# Side-chain swaps in a minibinder against an HTH arsR-type domain-containing protein

The target was an HTH arsR-type domain-containing protein.

Target sequence: MNQDKAMMFKALSDENRLTILELLIQGETCGCTLIDKLPISQPTMTYHLNYLANAGLITSCKEGIWKKHHVDKAKIDELIDFLTALKTSEGTCRHD

Starting binder sequence: SLSREELKIIIDGSYGLTKVLARQGSPENRRWAERLADAALAIIEDPDLRRAARAAFDKALGRS

Predicted structure:
């Protein structure tokens, strides 16, 4: 498993990052509202948002004075495709 | 074939994302959760581990 895929799956293994993703999928896009919904400090929130962005799971943009975040749904498809390719390799590779 | 550590990382992450998608309730997110769960279960070779993981994924999908 290459490092890019390992980073993505590791990003999904933290309860705070999963809660952030859940809120973003629900339609919460602003960092200011995210901090109100989790029991973590602003530096910790920033760390987790950067982790998710570096893993490719979210994108962030600035709209006026607000920073907005969105889940990258194409990346979810990439994860499923990756797992499907692993299954195909294990099911169609050599049997010796 | 995947190392034990690689499999654990994949299954833990896949389970977490399945839970998040399934909790949203929309038919689209639920379909993604089901696709992800099925893909993750398919790579588990050990039948005892696959059965245990299936129980967890079914719970996340609201099937149990």
């Amino acid at each position: 498993m290459n490092q890019d895929k390992a980073m993505m799956f590791k990003a999904l293994s933290d309860e705070n990052r999963l809660t952030i993703l859940e809120l973003l999928i629900q339609g919460e896009t602003c960092g200011c509202t995210l901090i109100d919904k989790l029991p973590i400090s602003q530096p910790t929130m920033t760390y987790h948002l950067n982790y998710l962005a570096n893993a490719g799971l979210i994108t962030s943009c600035k709209e006026g004075i607000w920073k907005k975040h969105h889940v990258d749904k194409a990346k979810i498809d990439e994860l499923i495709d990756f797992l499907t390719a692993l299954k195909t390799s294990e099911g169609t590779c050599r049997h010796d | 074939s995947l190392s034990r550590e690689e499999l654990k990382i994949i299954i833990d992450g896949s389970y977490g994302l399945t839970k998040v998608l399934a909790r949203q309730g929309s038919p689209e997110n639920r379909r993604w959760a089901e696709r992800l769960a099925d893909a993750a279960l398919a790579i588990i070779e050990d039948p005892d581990l696959r059965r245990a993981a299936r129980a967890a994924f079914d719970k996340a999908l609201g099937r149990s």

All structures and outcomes here are computed predictions, not measurements.

(1) The first variant combined L2I and R23K. The binder's Leu2, in the opening loop, rested against target Leu86, and Arg23 in helix 1 formed a salt bridge with target Glu22. With both swaps in place, predicted binding was about the same as for the starting sequence, which remained the working design. Ile2 still met Leu86 and Lys23 kept the salt bridge, so these similar side chains apparently did the same jobs.

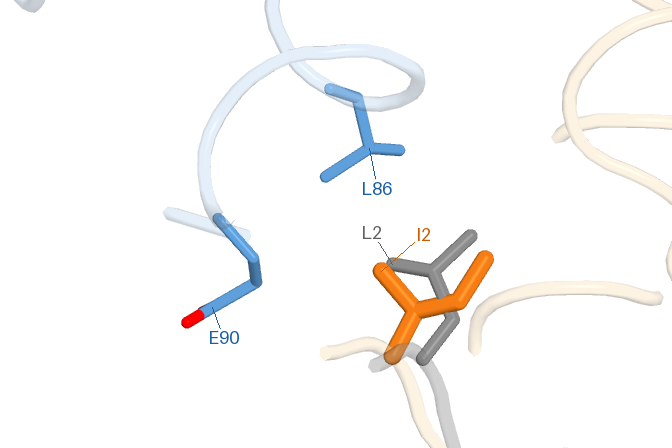
L2I near target Leu86 and Glu90, with the old side chain gray, the new one orange and target residues blue. Throughout, dashed lines are the polar contacts of just the one model drawn; only those that persist from model to model count as bonds in the text.

(2) Next came L2A and L17V. Binder Leu2 touched target Leu86, while Leu17 in helix 1 lay against target Leu12 and Ile76. The predicted effect was much weaker binding, and the pair was dropped. Ala2 had no steady contact, and Val17 kept Leu12 but lost Ile76. Shortening the leucines probably loosened hydrophobic packing, though the two effects could not be separated.

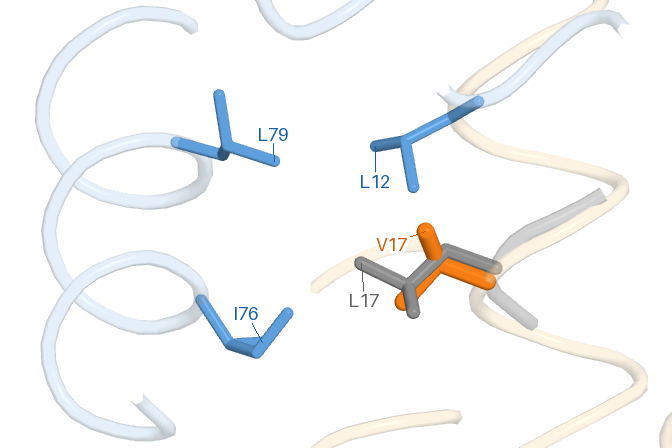
L17V with target Leu12, Ile76 and Leu79.

(3) V20A and R35E changed the binder's Val20, which touched target Leu18 and Glu22 from helix 1, and Arg35, which paired with target Asp77 and leaned on Ile80 from helix 2. When they were introduced, modelled binding was essentially unchanged, and neither was kept. Ala20 retained only Glu22, and Glu35 only Ile80. Binder Leu21 gained target Ile25 as Leu17 lost target Ile76. The salt bridge to Asp77 seemed dispensable in this setting.

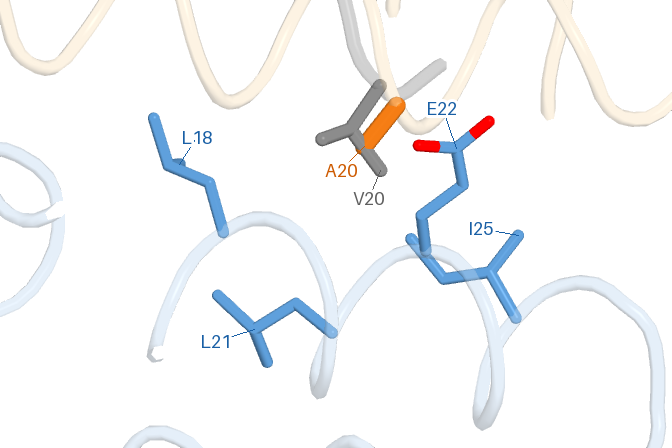
V20A with target Leu18, Leu21, Glu22 and Ile25.

(4) This variant carried Q24K and A42M. Binder Gln24 in helix 1 touched target Ile25 and Gln26, and Ala42 in helix 2 touched target Lys87. The result was predicted to be on par with the working design, which stood. Lys24 kept only Gln26, and Met42 still met Lys87, its extra length finding no new partner.

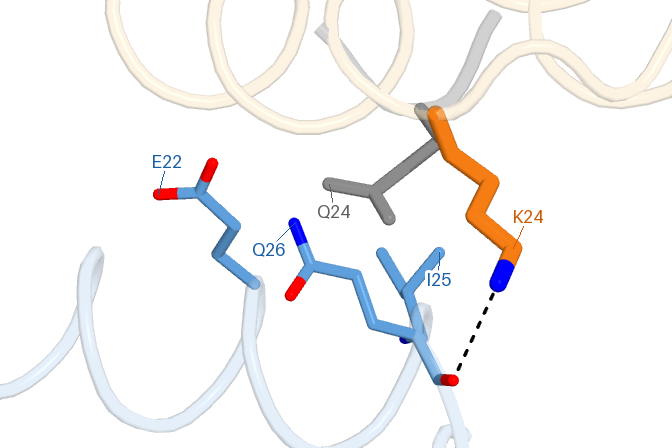
Q24K with target Glu22, Ile25 and Gln26.

(5) E6I and E45P replaced two acidic binder residues. Glu6 in helix 1 lay against target Met1 and hydrogen-bonded to its backbone, while the loop residue Glu45 sat near the like charge of target Glu90. The variant matched the working design in predicted binding and was not adopted. Neither new residue held a steady contact, and binder Ile10 lost Met1. Relief of repulsion may have offset the losses, or neither site mattered much.

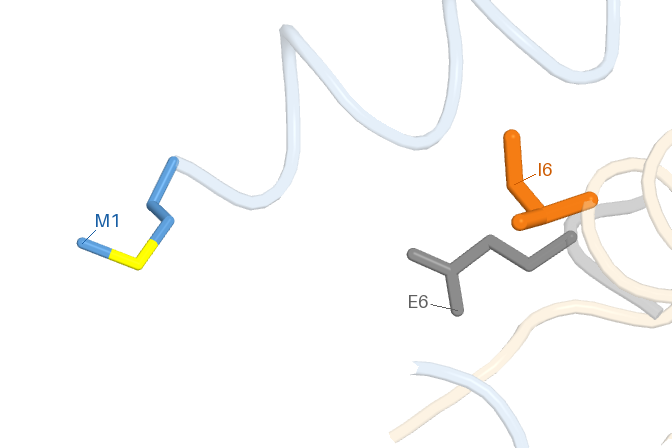
E6I with target Met1.

(6) L2V and A42G shortened the binder residues lying against target Leu86 and Lys87, respectively. The modelled interface was about as stable as before, so the working design was retained. Val2 still reached Leu86, Gly42 only grazed Lys87, and binder Trp32 lost its packing against target Asp77. The alanine's methyl group apparently contributed little.

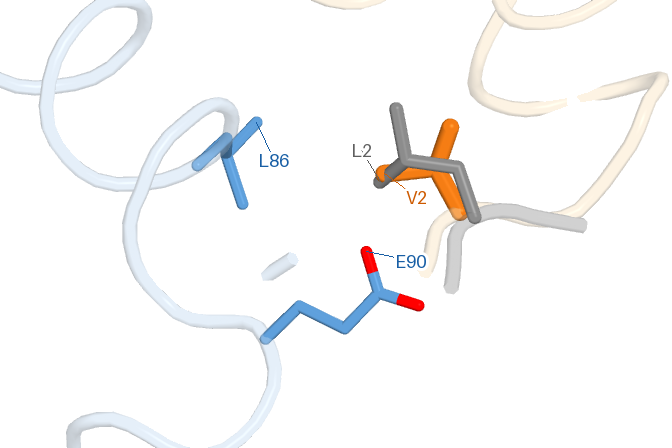
L2V with target Leu86 and Glu90.

(7) E6K reversed the charge of the binder residue bonded to target Met1, and A39Y enlarged a helix 2 alanine that touched target Leu83. With these swaps, predicted binding was far weaker, and both were discarded. Lys6 made no steady contact, whereas Tyr39 spread across target Ile80, Leu83, Thr84 and Lys87. Broader contact need not mean a better fit: the ring may have crowded that helix, although Lys6 could also have been responsible.

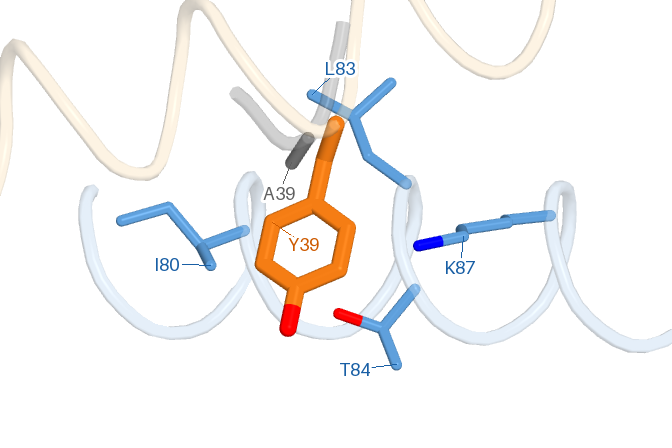
A39Y with target Ile80, Leu83, Thr84 and Lys87.

(8) D12E and E45D altered length while preserving charge. Binder Asp12 in helix 1 only brushed target Leu12 and Ser13, and Glu45 lay near target Glu90. Computed binding became neither stronger nor weaker, and neither swap was kept. Glu12 remained marginal and Asp45 still faced a like charge, so the local chemistry hardly changed. Binder Trp32 again lost its packing against target Asp77.

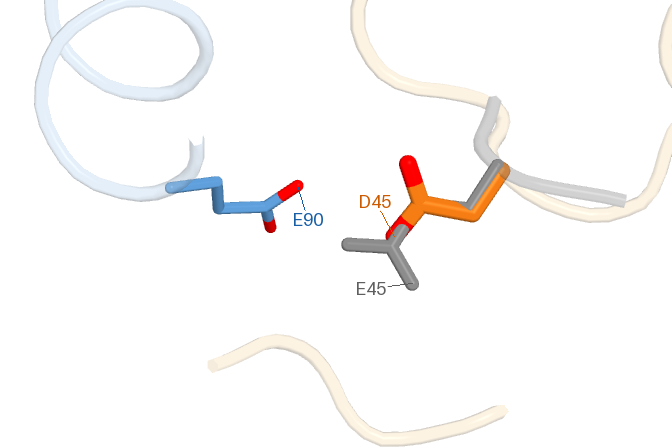
E45D with target Glu90.

(9) K19R was paired with A39E. Binder Lys19 in helix 1 scarcely reached target Glu15, and Ala39 touched target Leu83. When the pair was introduced, predicted binding improved, and this became the working design. Arg19 formed a salt bridge with Glu15, while Glu39 lay against Leu83 and Thr84 and hydrogen-bonded to the latter. Binder Gln24 also gained a hydrogen bond to target Gln26. Both longer side chains plausibly helped by reaching polar partners, but neither was tested alone.

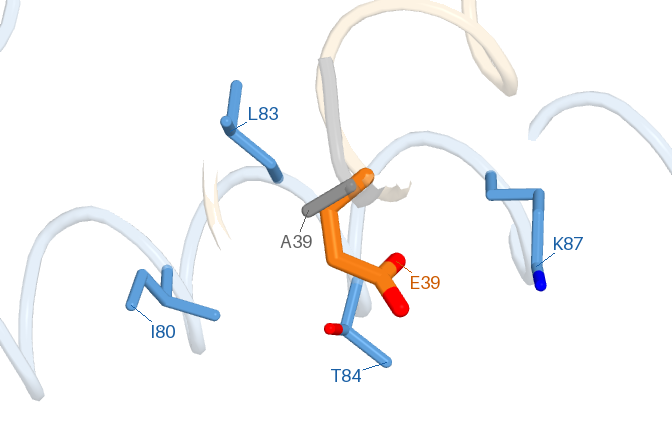
A39E with target Ile80, Leu83, Thr84 and Lys87.

(10) I10K and L21I both fell in binder helix 1, where Ile10 touched target Met1 and Phe9, and Leu21 touched target Ile76. The variant was predicted to bind far more loosely than the working design and was set aside. It could not be placed reliably on the target, leaving no contacts to interpret. A charge in a hydrophobic patch was a likely cause, though isoleucine's different branching at position 21 may have contributed.

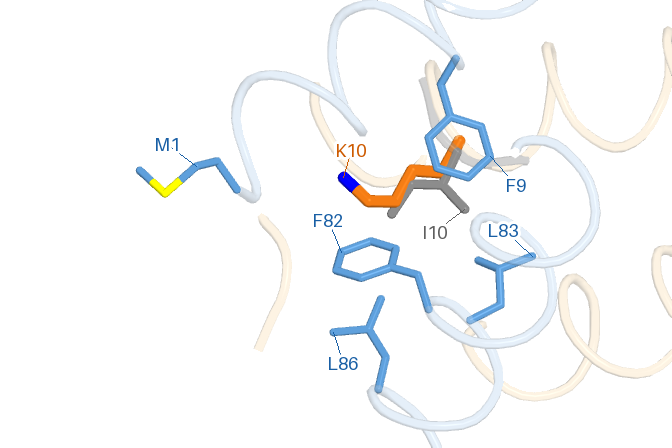
I10K with target Met1, Phe9, Phe82, Leu83 and Leu86.

(11) L2Y and L17V replaced the binder leucine touching target Leu86 and the one touching target Leu12 and Ile76. This variant fell far short of the working design in predicted binding and was dropped. Both new residues kept those partners, but binder Leu21 lost Ile76, and Gln24 lost its hydrogen bonds to target Glu22 and Gln26. Shared with variant 2, L17V was the likelier cause: valine is shorter and less suited to a helix, and may have shifted its neighbors.

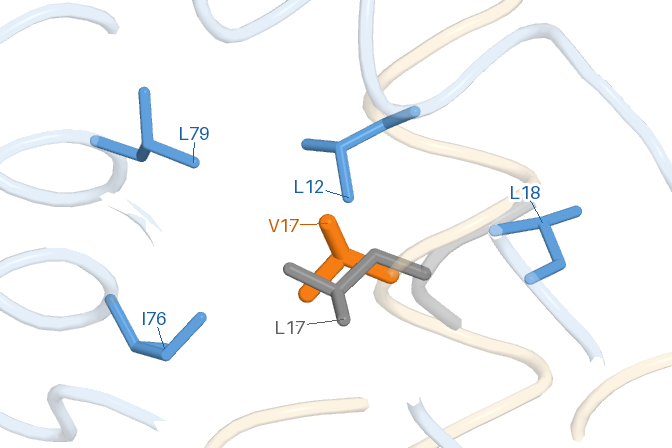
L17V with target Leu12, Leu18, Ile76 and Leu79.

(12) D12T and W32F changed binder Asp12, which skimmed target Leu12 and Ser13, and Trp32 in helix 2, which covered target Lys73, Ile76 and Asp77 and hydrogen-bonded to Asp77. The computed interface was about as stable as before, and the working design stood. Thr12 stayed marginal, and Phe32 kept the packing without the hydrogen bond, suggesting that an aromatic ring sufficed. Binder Glu28 and Asn29 gained polar contacts with Lys73, while Gly13 lost its backbone hydrogen bond to target Ser13.

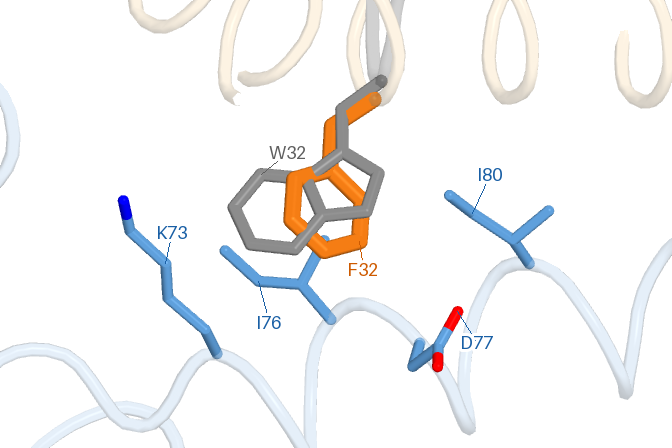
W32F with target Lys73, Ile76, Asp77 and Ile80.

(13) N29Y came with K59R. Binder Asn29 in helix 2 only grazed target Ile25, and Lys59 in helix 3 had no steady target contact. With both in place, predicted binding was stronger, and the variant became the working design. Tyr29 lay against target Ile25 and Lys73 and hydrogen-bonded to Lys73, although binder Gly13 and Gln24 lost their hydrogen bonds to the target. Since Arg59 found no partner, the tyrosine's ring and hydroxyl offered the more plausible, though unproven, explanation.

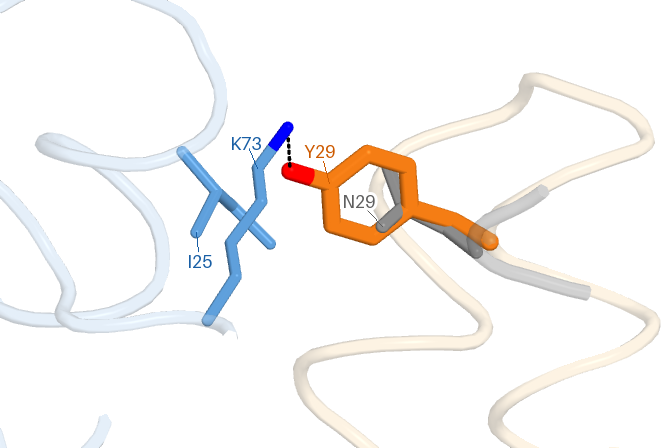
N29Y with target Ile25 and Lys73.

(14) I43V and A60V altered binder Ile43, which touched target Leu86 from helix 2, and Ala60 in helix 3, which had no steady target contact. The predicted effect was stronger binding, and both swaps joined the working design. Val43 met target Leu83 as well as Leu86, while Val60 stayed unengaged. The hydrogen bonds from binder Gly13 and Gln24 returned, though some packing elsewhere was lost. The smaller Val43 may have let the helices settle better, but an indirect effect of Val60 remained possible.

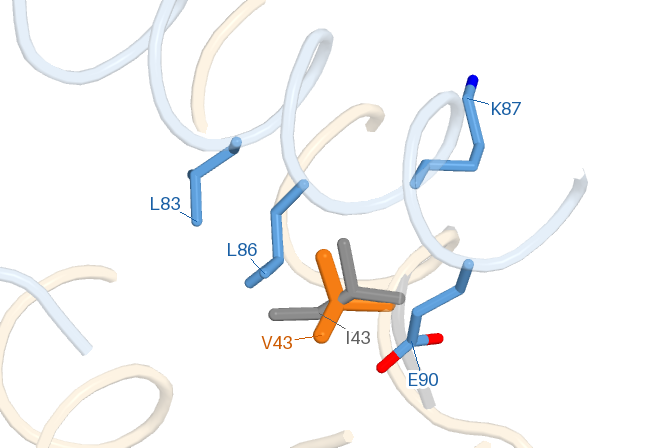
I43V with target Leu83, Leu86, Lys87 and Glu90.

(15) Q24M was combined with W32E. Binder Gln24 touched target Ile25 and hydrogen-bonded to Glu22 and Gln26; Trp32 covered target Lys73 and Ile76 and hydrogen-bonded to Asp77. When the swaps were introduced, modelled binding weakened, and they were not kept. Met24 touched the same partners without hydrogen bonds. Glu32 met target Ile80 but sat close to Asp77, and binder Arg35 moved its salt bridge from Asp77 to target Asp81. Repulsion, the missing ring and the lost hydrogen bonds could each have contributed.

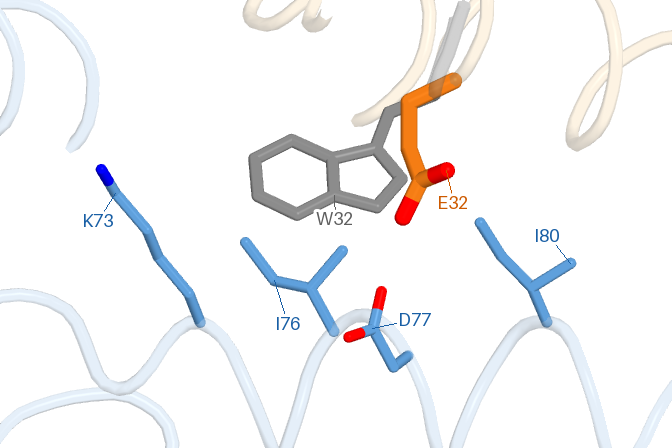
W32E with target Lys73, Ile76, Asp77 and Ile80.

(16) S1H changed the binder's first residue, which had no steady target contact, and G13L changed a helix 1 glycine that made a backbone hydrogen bond to target Ser13. The variant was predicted to be a far looser binder and was discarded. No reliable bound arrangement emerged. The backbone's close approach at Gly13 probably left no room for leucine, although that swap was not isolated.

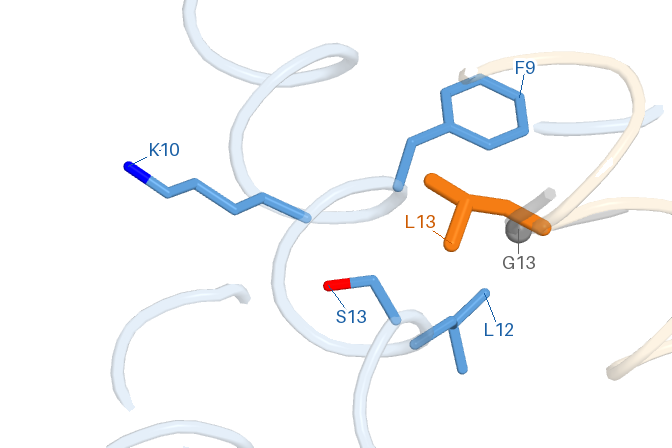
G13L with target Phe9, Lys10, Leu12 and Ser13.

(17) S14T accompanied E39Y. Binder Ser14 in helix 1 brushed target Phe9 and Leu83. Glu39 lay against target Leu83 and Thr84, with a hydrogen bond to Thr84 and a salt bridge to Lys87. The variant underperformed the working design in predicted binding and was not adopted. Thr14 remained marginal, while Tyr39 covered target Ile80, Leu83, Thr84 and Lys87 without those polar bonds. Binder Arg35 lost its bridge to target Asp77, and Val43 lost Leu83. As in variant 7, tyrosine may have been too bulky.

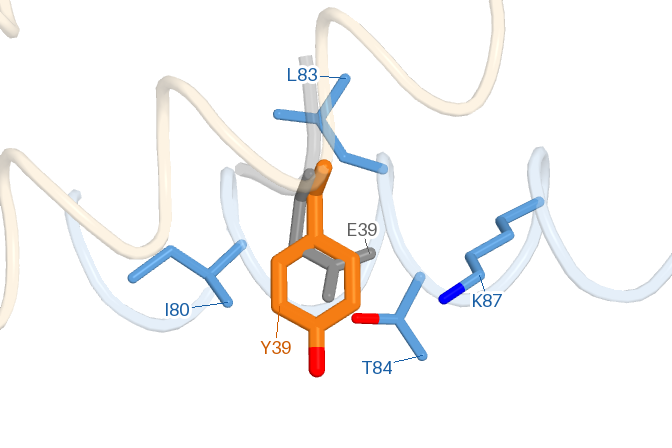
E39Y with target Ile80, Leu83, Thr84 and Lys87.

The best design overall was variant 14, carrying K19R, N29Y, A39E, I43V, K59R and A60V. Its predicted binding was far better than that of the starting design, and its interface was modelled with confidence.

Final sequence: SLSREELKIIIDGSYGLTRVLARQGSPEYRRWAERLADEALAVIEDPDLRRAARAAFDRVLGRS

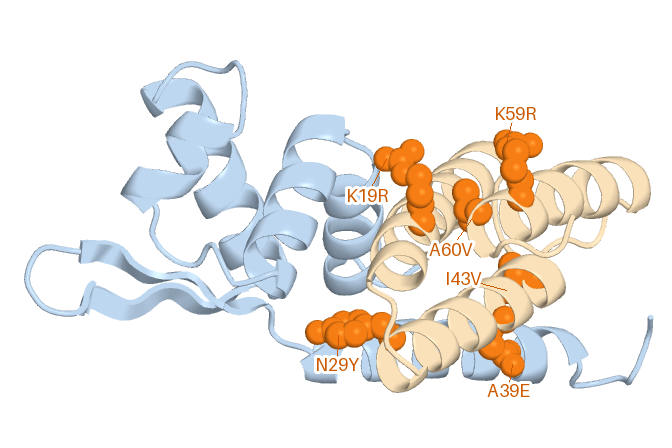
The final complex, with the target pale blue, the binder pale orange and side chains that differ from the start as orange spheres.

The predictions favored a hydrophobic center supplied by binder helices 1 and 2, though paired swaps made each single-position preference an inference. Binder Ile9 and Ile10 covered target Phe9, Leu17 met target Leu12, and Leu21 and an aromatic residue at 32 met target Ile76. Binder Leu36 rested on target Ile80, and a compact Val43 on target Leu83 and Leu86. Glycine at binder position 13 appeared to allow a close approach to target Ser13.

Around that center, the predictions favored binder side chains able to reach polar target partners: Arg19 to Glu15, Gln24 to Glu22 and Gln26, Tyr29 to Lys73, and Glu39 to Thr84 and Lys87. Either arginine or lysine at 23 paired with target Glu22, and binder positions 12, 42 and 45 tolerated the swaps tried. The changes to avoid in the binder, on this computed evidence, were a charge at 10, bulk at 13, valine at 17, tyrosine at 39 and an acid at 32 beside the target's Asp77.